# Swapping side chains on a uteroglobin minibinder

The target is uteroglobin, a small secreted protein, here from a simian primate. Its site is a largely helical surface, faced by the strands of an 85-residue minibinder.

Target sequence: MFMHPGASAEICPSFLEVIKTLFMGTPSNYEAAMEPFSPDQDMSEAGAQLKMMVDTLPQKARDSIMKLLEKIIKSSLCN

Starting binder: QNLSRLRNLFEEYLEEIEESENGVVFEDEVEDDDGDIITVTVAKRMKDGKITLIIYIILSENEALLITFVADKNGLQIEAVREVN

Structure prediction before any mutation:
Amino acid sequence: MFMHPGASAEICPSFLEVIKTLFMGTPSNYEAAMEPFSPDQDMSEAGAQLKMMVDTLPQKARDSIMKLLEKIIKSSLCN
Amino acid sequence: QNLSRLRNLFEEYLEEIEESENGVVFEDEVEDDDGDIITVTVAKRMKDGKITLIIYIILSENEALLITFVADKNGLQIEAVREVN
């Protein structure tokens, strides 16, 4: 049995995938995670620029960001 | 002081989040391979089905990054601002 929490819960899983793939995924993973939001060409180009910038961050910074995000996710973001 | 533009912008967002009933803020420090201290702040609030998430990264004395996400049933908005002195 599964439970469907509603519309905001559906948005939240897609948002989580964007965040996770931005910091820890490949450019292809990130692009796929953005598809539920139907990005237009301008947003897709801006998103690619952001992904390239984030990919230049030190791995320790990206790991720290994800550690803090996991605390937020577990406590409140999608619950 | 260095990075004052981005710090001021982040502090304005942080103030709004801290005034909200469900605002959450976490901070961490890590040391990179060169010995520089990197500070990361992540802050979030939810209001009227809208999630605002702020990520503020101080990479060094002279470089910082602020990433802002706003997500709701209508879509996702992402902004990023970098300051390099």

Every structure and binding outcome here is computed, not measured. A script chooses the swaps, and each design is built on and compared with the incumbent, the best so far.

## F26S, I57P and A80F

Do F26S, I57P and A80F confer improved recognition of the target? No, predicted recognition worsens greatly. The binder's Phe26 originally rests against target Leu68, Lys71 and Ile72, and its Ile57 against target Ile65; afterward, no reliable pose emerges. Losing an aromatic ring, putting proline in a strand or adding bulk at position 80 could each contribute.

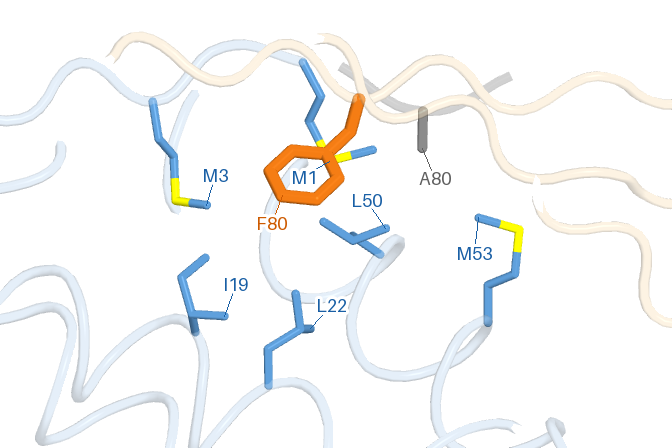
A80F near target Leu22, Leu50 and Met53, with the old side chain gray, the new one orange and target residues blue. Throughout, dashed lines are the polar contacts of just the one model drawn; the text counts only contacts that most of the models share.

## V30I

May I ask whether V30I is bad news for binding? It is predicted to be neither good nor bad. The binder's Val30 meets target Lys60, and isoleucine also reaches Ala61 and Ser64. The wider contact brings no evident gain, so the incumbent stays.

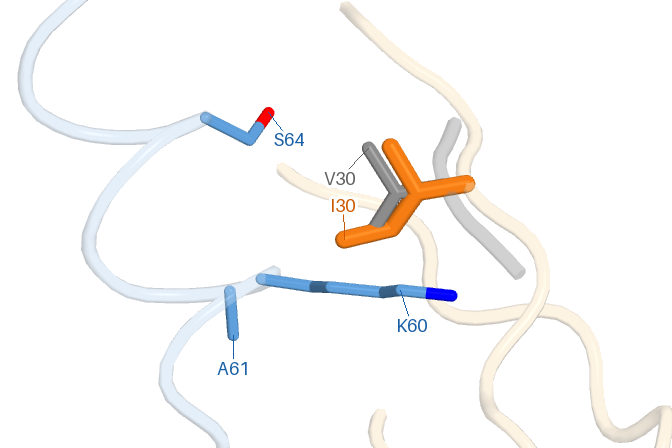
V30I with target Lys60, Ala61 and Ser64.

## I55G, L76A and I78L

Is it true that I55G, L76A and I78L would impair recognition? True, the prediction is worse. Binder position 55 loses target Phe23 and Ile65, while position 76 loses Phe15, Val18 and Phe37. The binder's Ala76 and Leu78 form backbone hydrogen bonds with target Met3 and Met1, but these apparently cannot replace the hydrophobic packing.

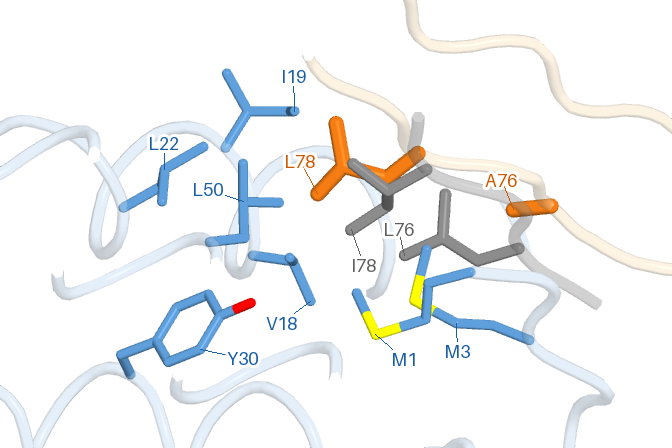
L76A and I78L with target Met1, Met3, Val18 and Leu50.

## V40A, A71L and A80G

What is the predicted effect of V40A, A71L and A80G on binding? Negative. The binder's Ala40 keeps target Leu68 but loses Ile65, and its Leu71 meets Ile11 and Phe37 instead of Phe15. Its Gly80 only grazes target Leu50. The pose shifts, and binder Asp28 loses its hydrogen bond to target Ser64. No single swap can be blamed.

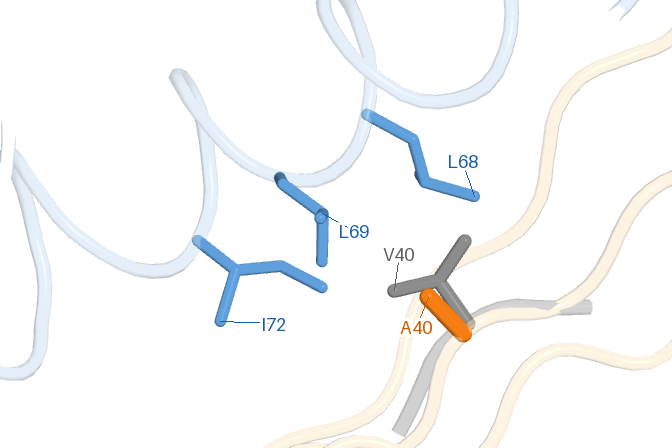
V40A near target Leu68, Leu69 and Ile72, with the old binder overlaid on the new pose.

## I55L, I57V and F69W

Is binding impaired by I55L, I57V and F69W? Yes, in the model it is. The binder's Leu55 retains target Phe23 and Ile65, but its shorter Val57 scarcely reaches Ile65. Its Trp69 adds target Phe23 to Phe15, Ile19 and Leu22, while its Ile67 loses Phe23. All three swaps preserve hydrophobicity, suggesting that shape matters too.

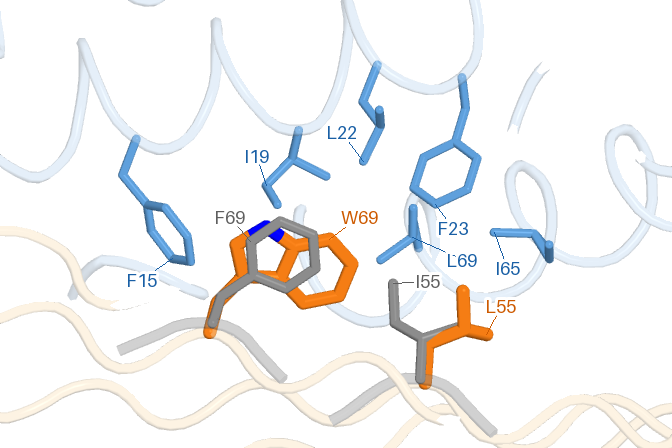
F69W and I55L with target Phe15, Ile19, Leu22, Phe23 and Ile65.

## V40S, K50V and L53M

Would V40S, K50V and L53M leave the binder binding any differently from the incumbent? Yes, more strongly, by prediction. Binder position 40 trades contact with target Ile65 and Leu68 for a hydrogen bond from its new hydroxyl to Ser64. The binder's Met53 keeps leucine's partners, target Phe15, Ile19 and Leu69, and position 50 has no lasting contact either way. The hydrogen bond may help, but no swap is isolated. All three carry forward in the new incumbent.

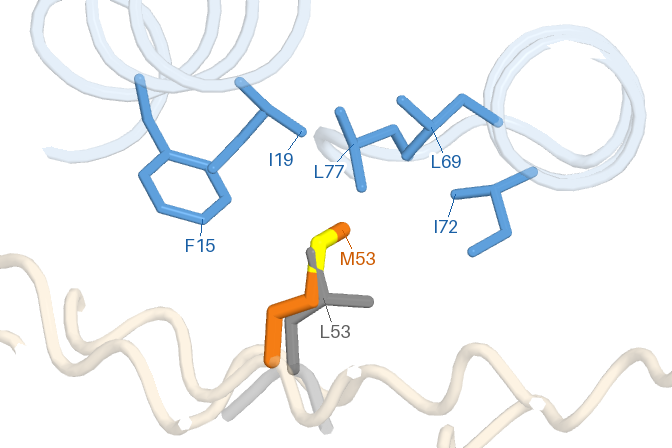
L53M with target Phe15, Ile19 and Leu69.

## D28I, M53L and R82H

Do D28I, M53L and R82H improve recognition? No, modelled recognition falls sharply. Isoleucine at binder position 28 cannot make aspartate's salt bridge to target Lys67 or hydrogen bond to Ser64, and binder Ser40 loses its bond to Ser64 too. The binder's Leu53 misses target Leu69, while its His82 keeps contact with target Met53. The lost polar links are a plausible cause, though untested alone.

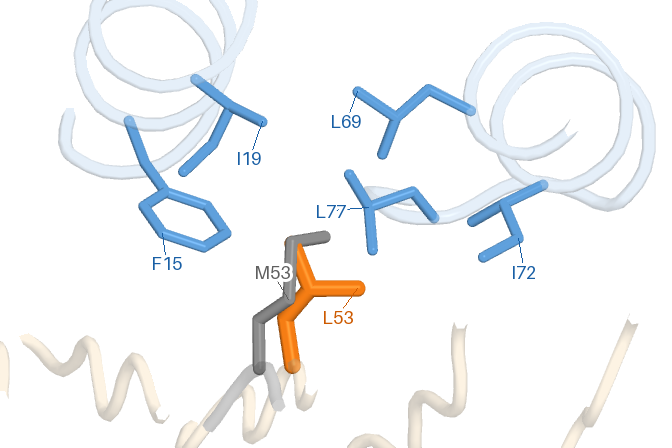
M53L with target Phe15, Ile19 and Leu69.

## G75H

Might I ask whether G75H is bad news for binding? Neither good nor bad, the prediction says. Binder position 75 only brushes target Phe37 as glycine or histidine, so the added ring seems to find little to do. The swap is dropped.

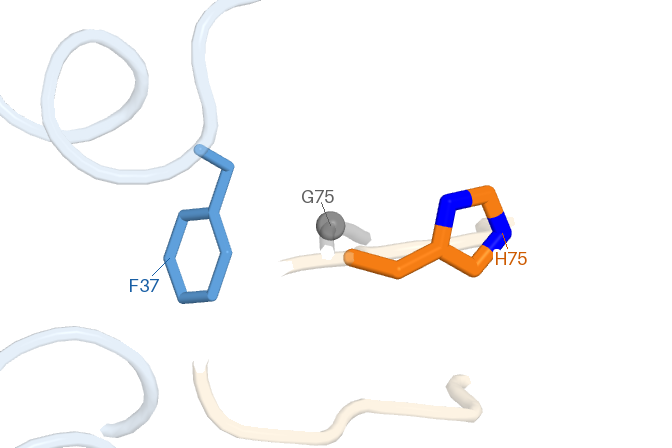
G75H beside target Phe37.

## K44R, G49S and I57G

K44R, G49S and I57G would impair recognition: true? True, and the predicted loss is large. The binder adopts a different pose. Its position 44 leaves target Ile72 and Leu77 for Met53, its Ser49 has no stable partner, and its Gly57 loses Ile65. Glycine removes a hydrophobic side chain and may loosen the strand, but its share of the damage is unknown.

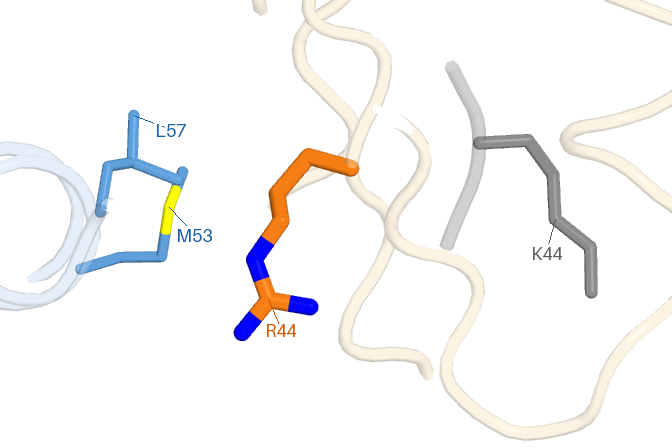
K44R near target Met53 and Leu57, with the old binder overlaid on the new pose.

## V42I

How is V42I expected to affect binding? Neutrally. The binder's Val42 lies against target Ile65, Leu68 and Ile72, and isoleucine adds Leu69. Binder Met53 meanwhile loses Leu69, so the contact may simply change hands. Valine stays.

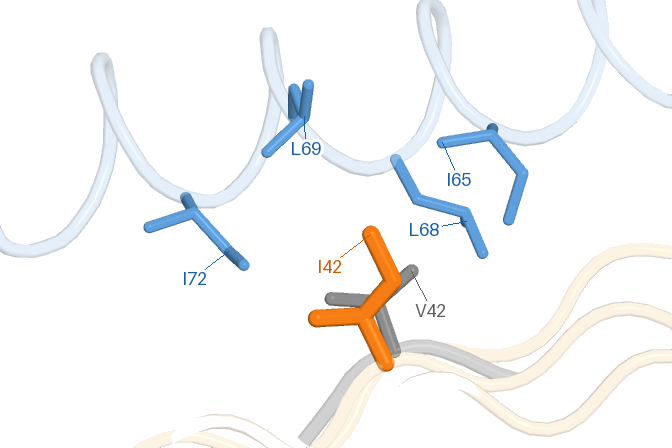
V42I with target Ile65, Leu68, Leu69 and Ile72.

## N22F

Is binding impaired by N22F? No, it is predicted to be preserved. Neither asparagine nor phenylalanine holds a persistent target contact from this binder loop, and a ring without a partner presumably adds little. The incumbent stands.

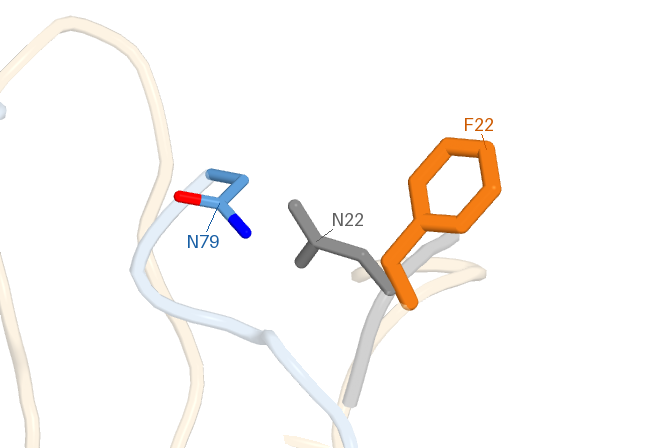
N22F near target Asn79.

## F26W, M46I and I67V

Would F26W, M46I and I67V change binding relative to the incumbent? Yes, it is predicted to weaken. The binder's Trp26 keeps target Lys71 and Ile72 but loses Leu68. Its positions 46 and 67 retain target Cys78 and Leu50, respectively, while its Val42 and Ile55 lose Ile65. The larger ring may fit this helix less well, though the other swaps could contribute.

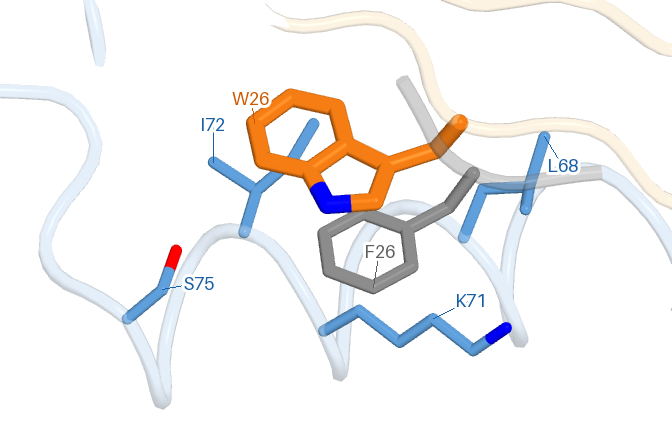
F26W with target Leu68, Lys71, Ile72 and Ser75.

## G49A

Does G49A confer improved recognition? No, computed recognition is unaffected. The binder's Gly49 only skims target Ser8 and Ile11, and alanine makes no consistent contact, suggesting a peripheral position. Glycine stays.

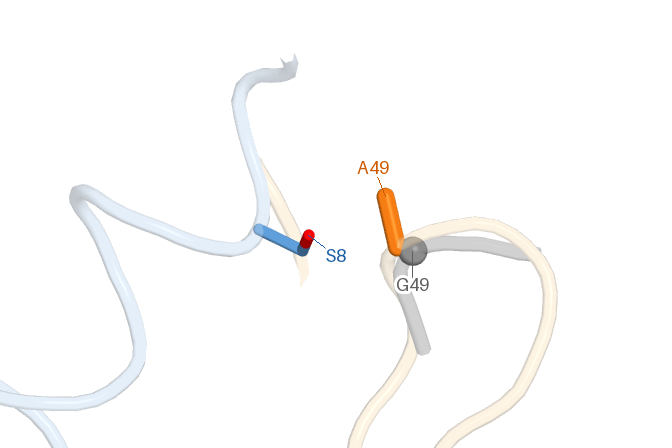
G49A near target Ser8.

## K44M

If you don't mind my asking, is K44M bad news for binding? No, the prediction is good news. The binder's Lys44 lies against target Ile72 and Leu77 and hydrogen-bonds to the Leu77 backbone. Methionine gives up that bond but keeps both neighbors and adds target Phe15 and Leu16. A flexible, uncharged side chain probably suits this oily patch better than a charged one. This lone swap makes the new incumbent.

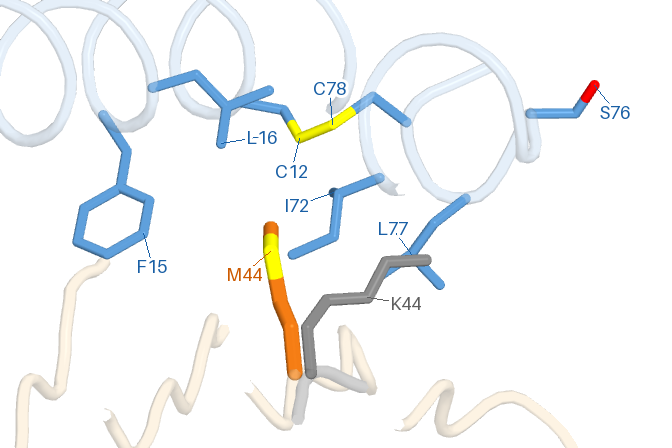
K44M with target Phe15, Leu16, Ile72 and Leu77.

## M46I, N74G and G75H

Is it true that M46I, N74G and G75H would impair recognition? Not true; predicted recognition stays steady. Binder position 46 exchanges target Ser8, Cys12 and Cys78 for Leu77, while positions 74 and 75 remain in only glancing contact around target Phe37. These spots appear tolerant, and none of the swaps is kept.

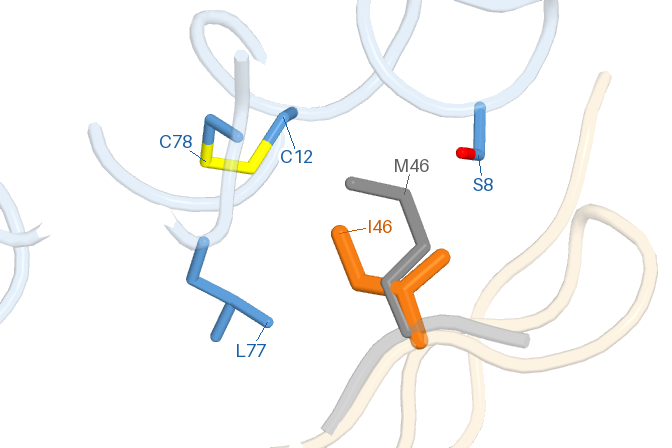
M46I with target Ser8, Cys12, Leu77 and Cys78.

## M53F

What is the modelled effect of M53F on binding? Neutral. The binder's Met53 touches target Phe15 and Ile19, and phenylalanine extends to Leu69 and Ile72. Binder Met44 loses target Phe15, however, which may offset the gain. The incumbent holds.

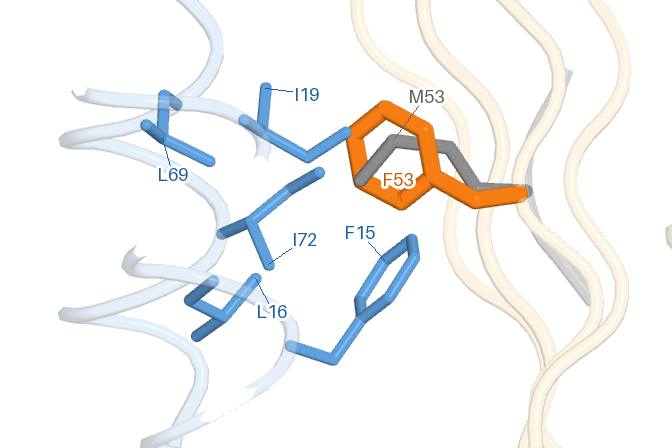
M53F with target Phe15, Ile19, Leu69 and Ile72.

## What uteroglobin wants from a binder

The best design carries V40S, K44M, K50V and L53M. It has a confidently modelled interface and is predicted to bind far better than the starting binder.

Final binder: QNLSRLRNLFEEYLEEIEESENGVVFEDEVEDDDGDIITSTVAMRMKDGVITMIIYIILSENEALLITFVADKNGLQIEAVREVN

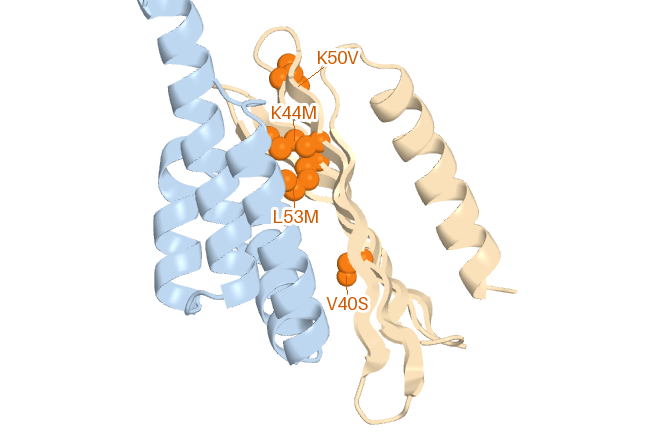
The final complex, with the target pale blue, the binder pale orange and side chains that differ from the start as orange spheres.

The predictions favor a broad, well-fitted hydrophobic face. The clearest lesson is methionine rather than lysine at binder position 44, against target Phe15, Leu16, Ile72 and Leu77. Binder Phe69, Leu76 and Met53 also cover target Phe15, with phenylalanine serving about equally at position 53. Binder Phe26 and Val42 cover target Leu68 and Ile72, while binder Ile55 and Ile57 meet target Ile65.

Beside this face, the favored designs keep polar partners: binder Asp28 for target Lys67 and Ser64, binder Ser40 for target Ser64, and binder Asp33 for target Lys60.

The predictions argue against glycine or proline at the central strand positions tested, tryptophan in place of the contacting phenylalanines, and removal of binder Asp28, though each warning comes from combined swaps. Extra bulk at binder positions 22, 30, 42, 49 or 75 brings no predicted benefit, even where it adds contacts.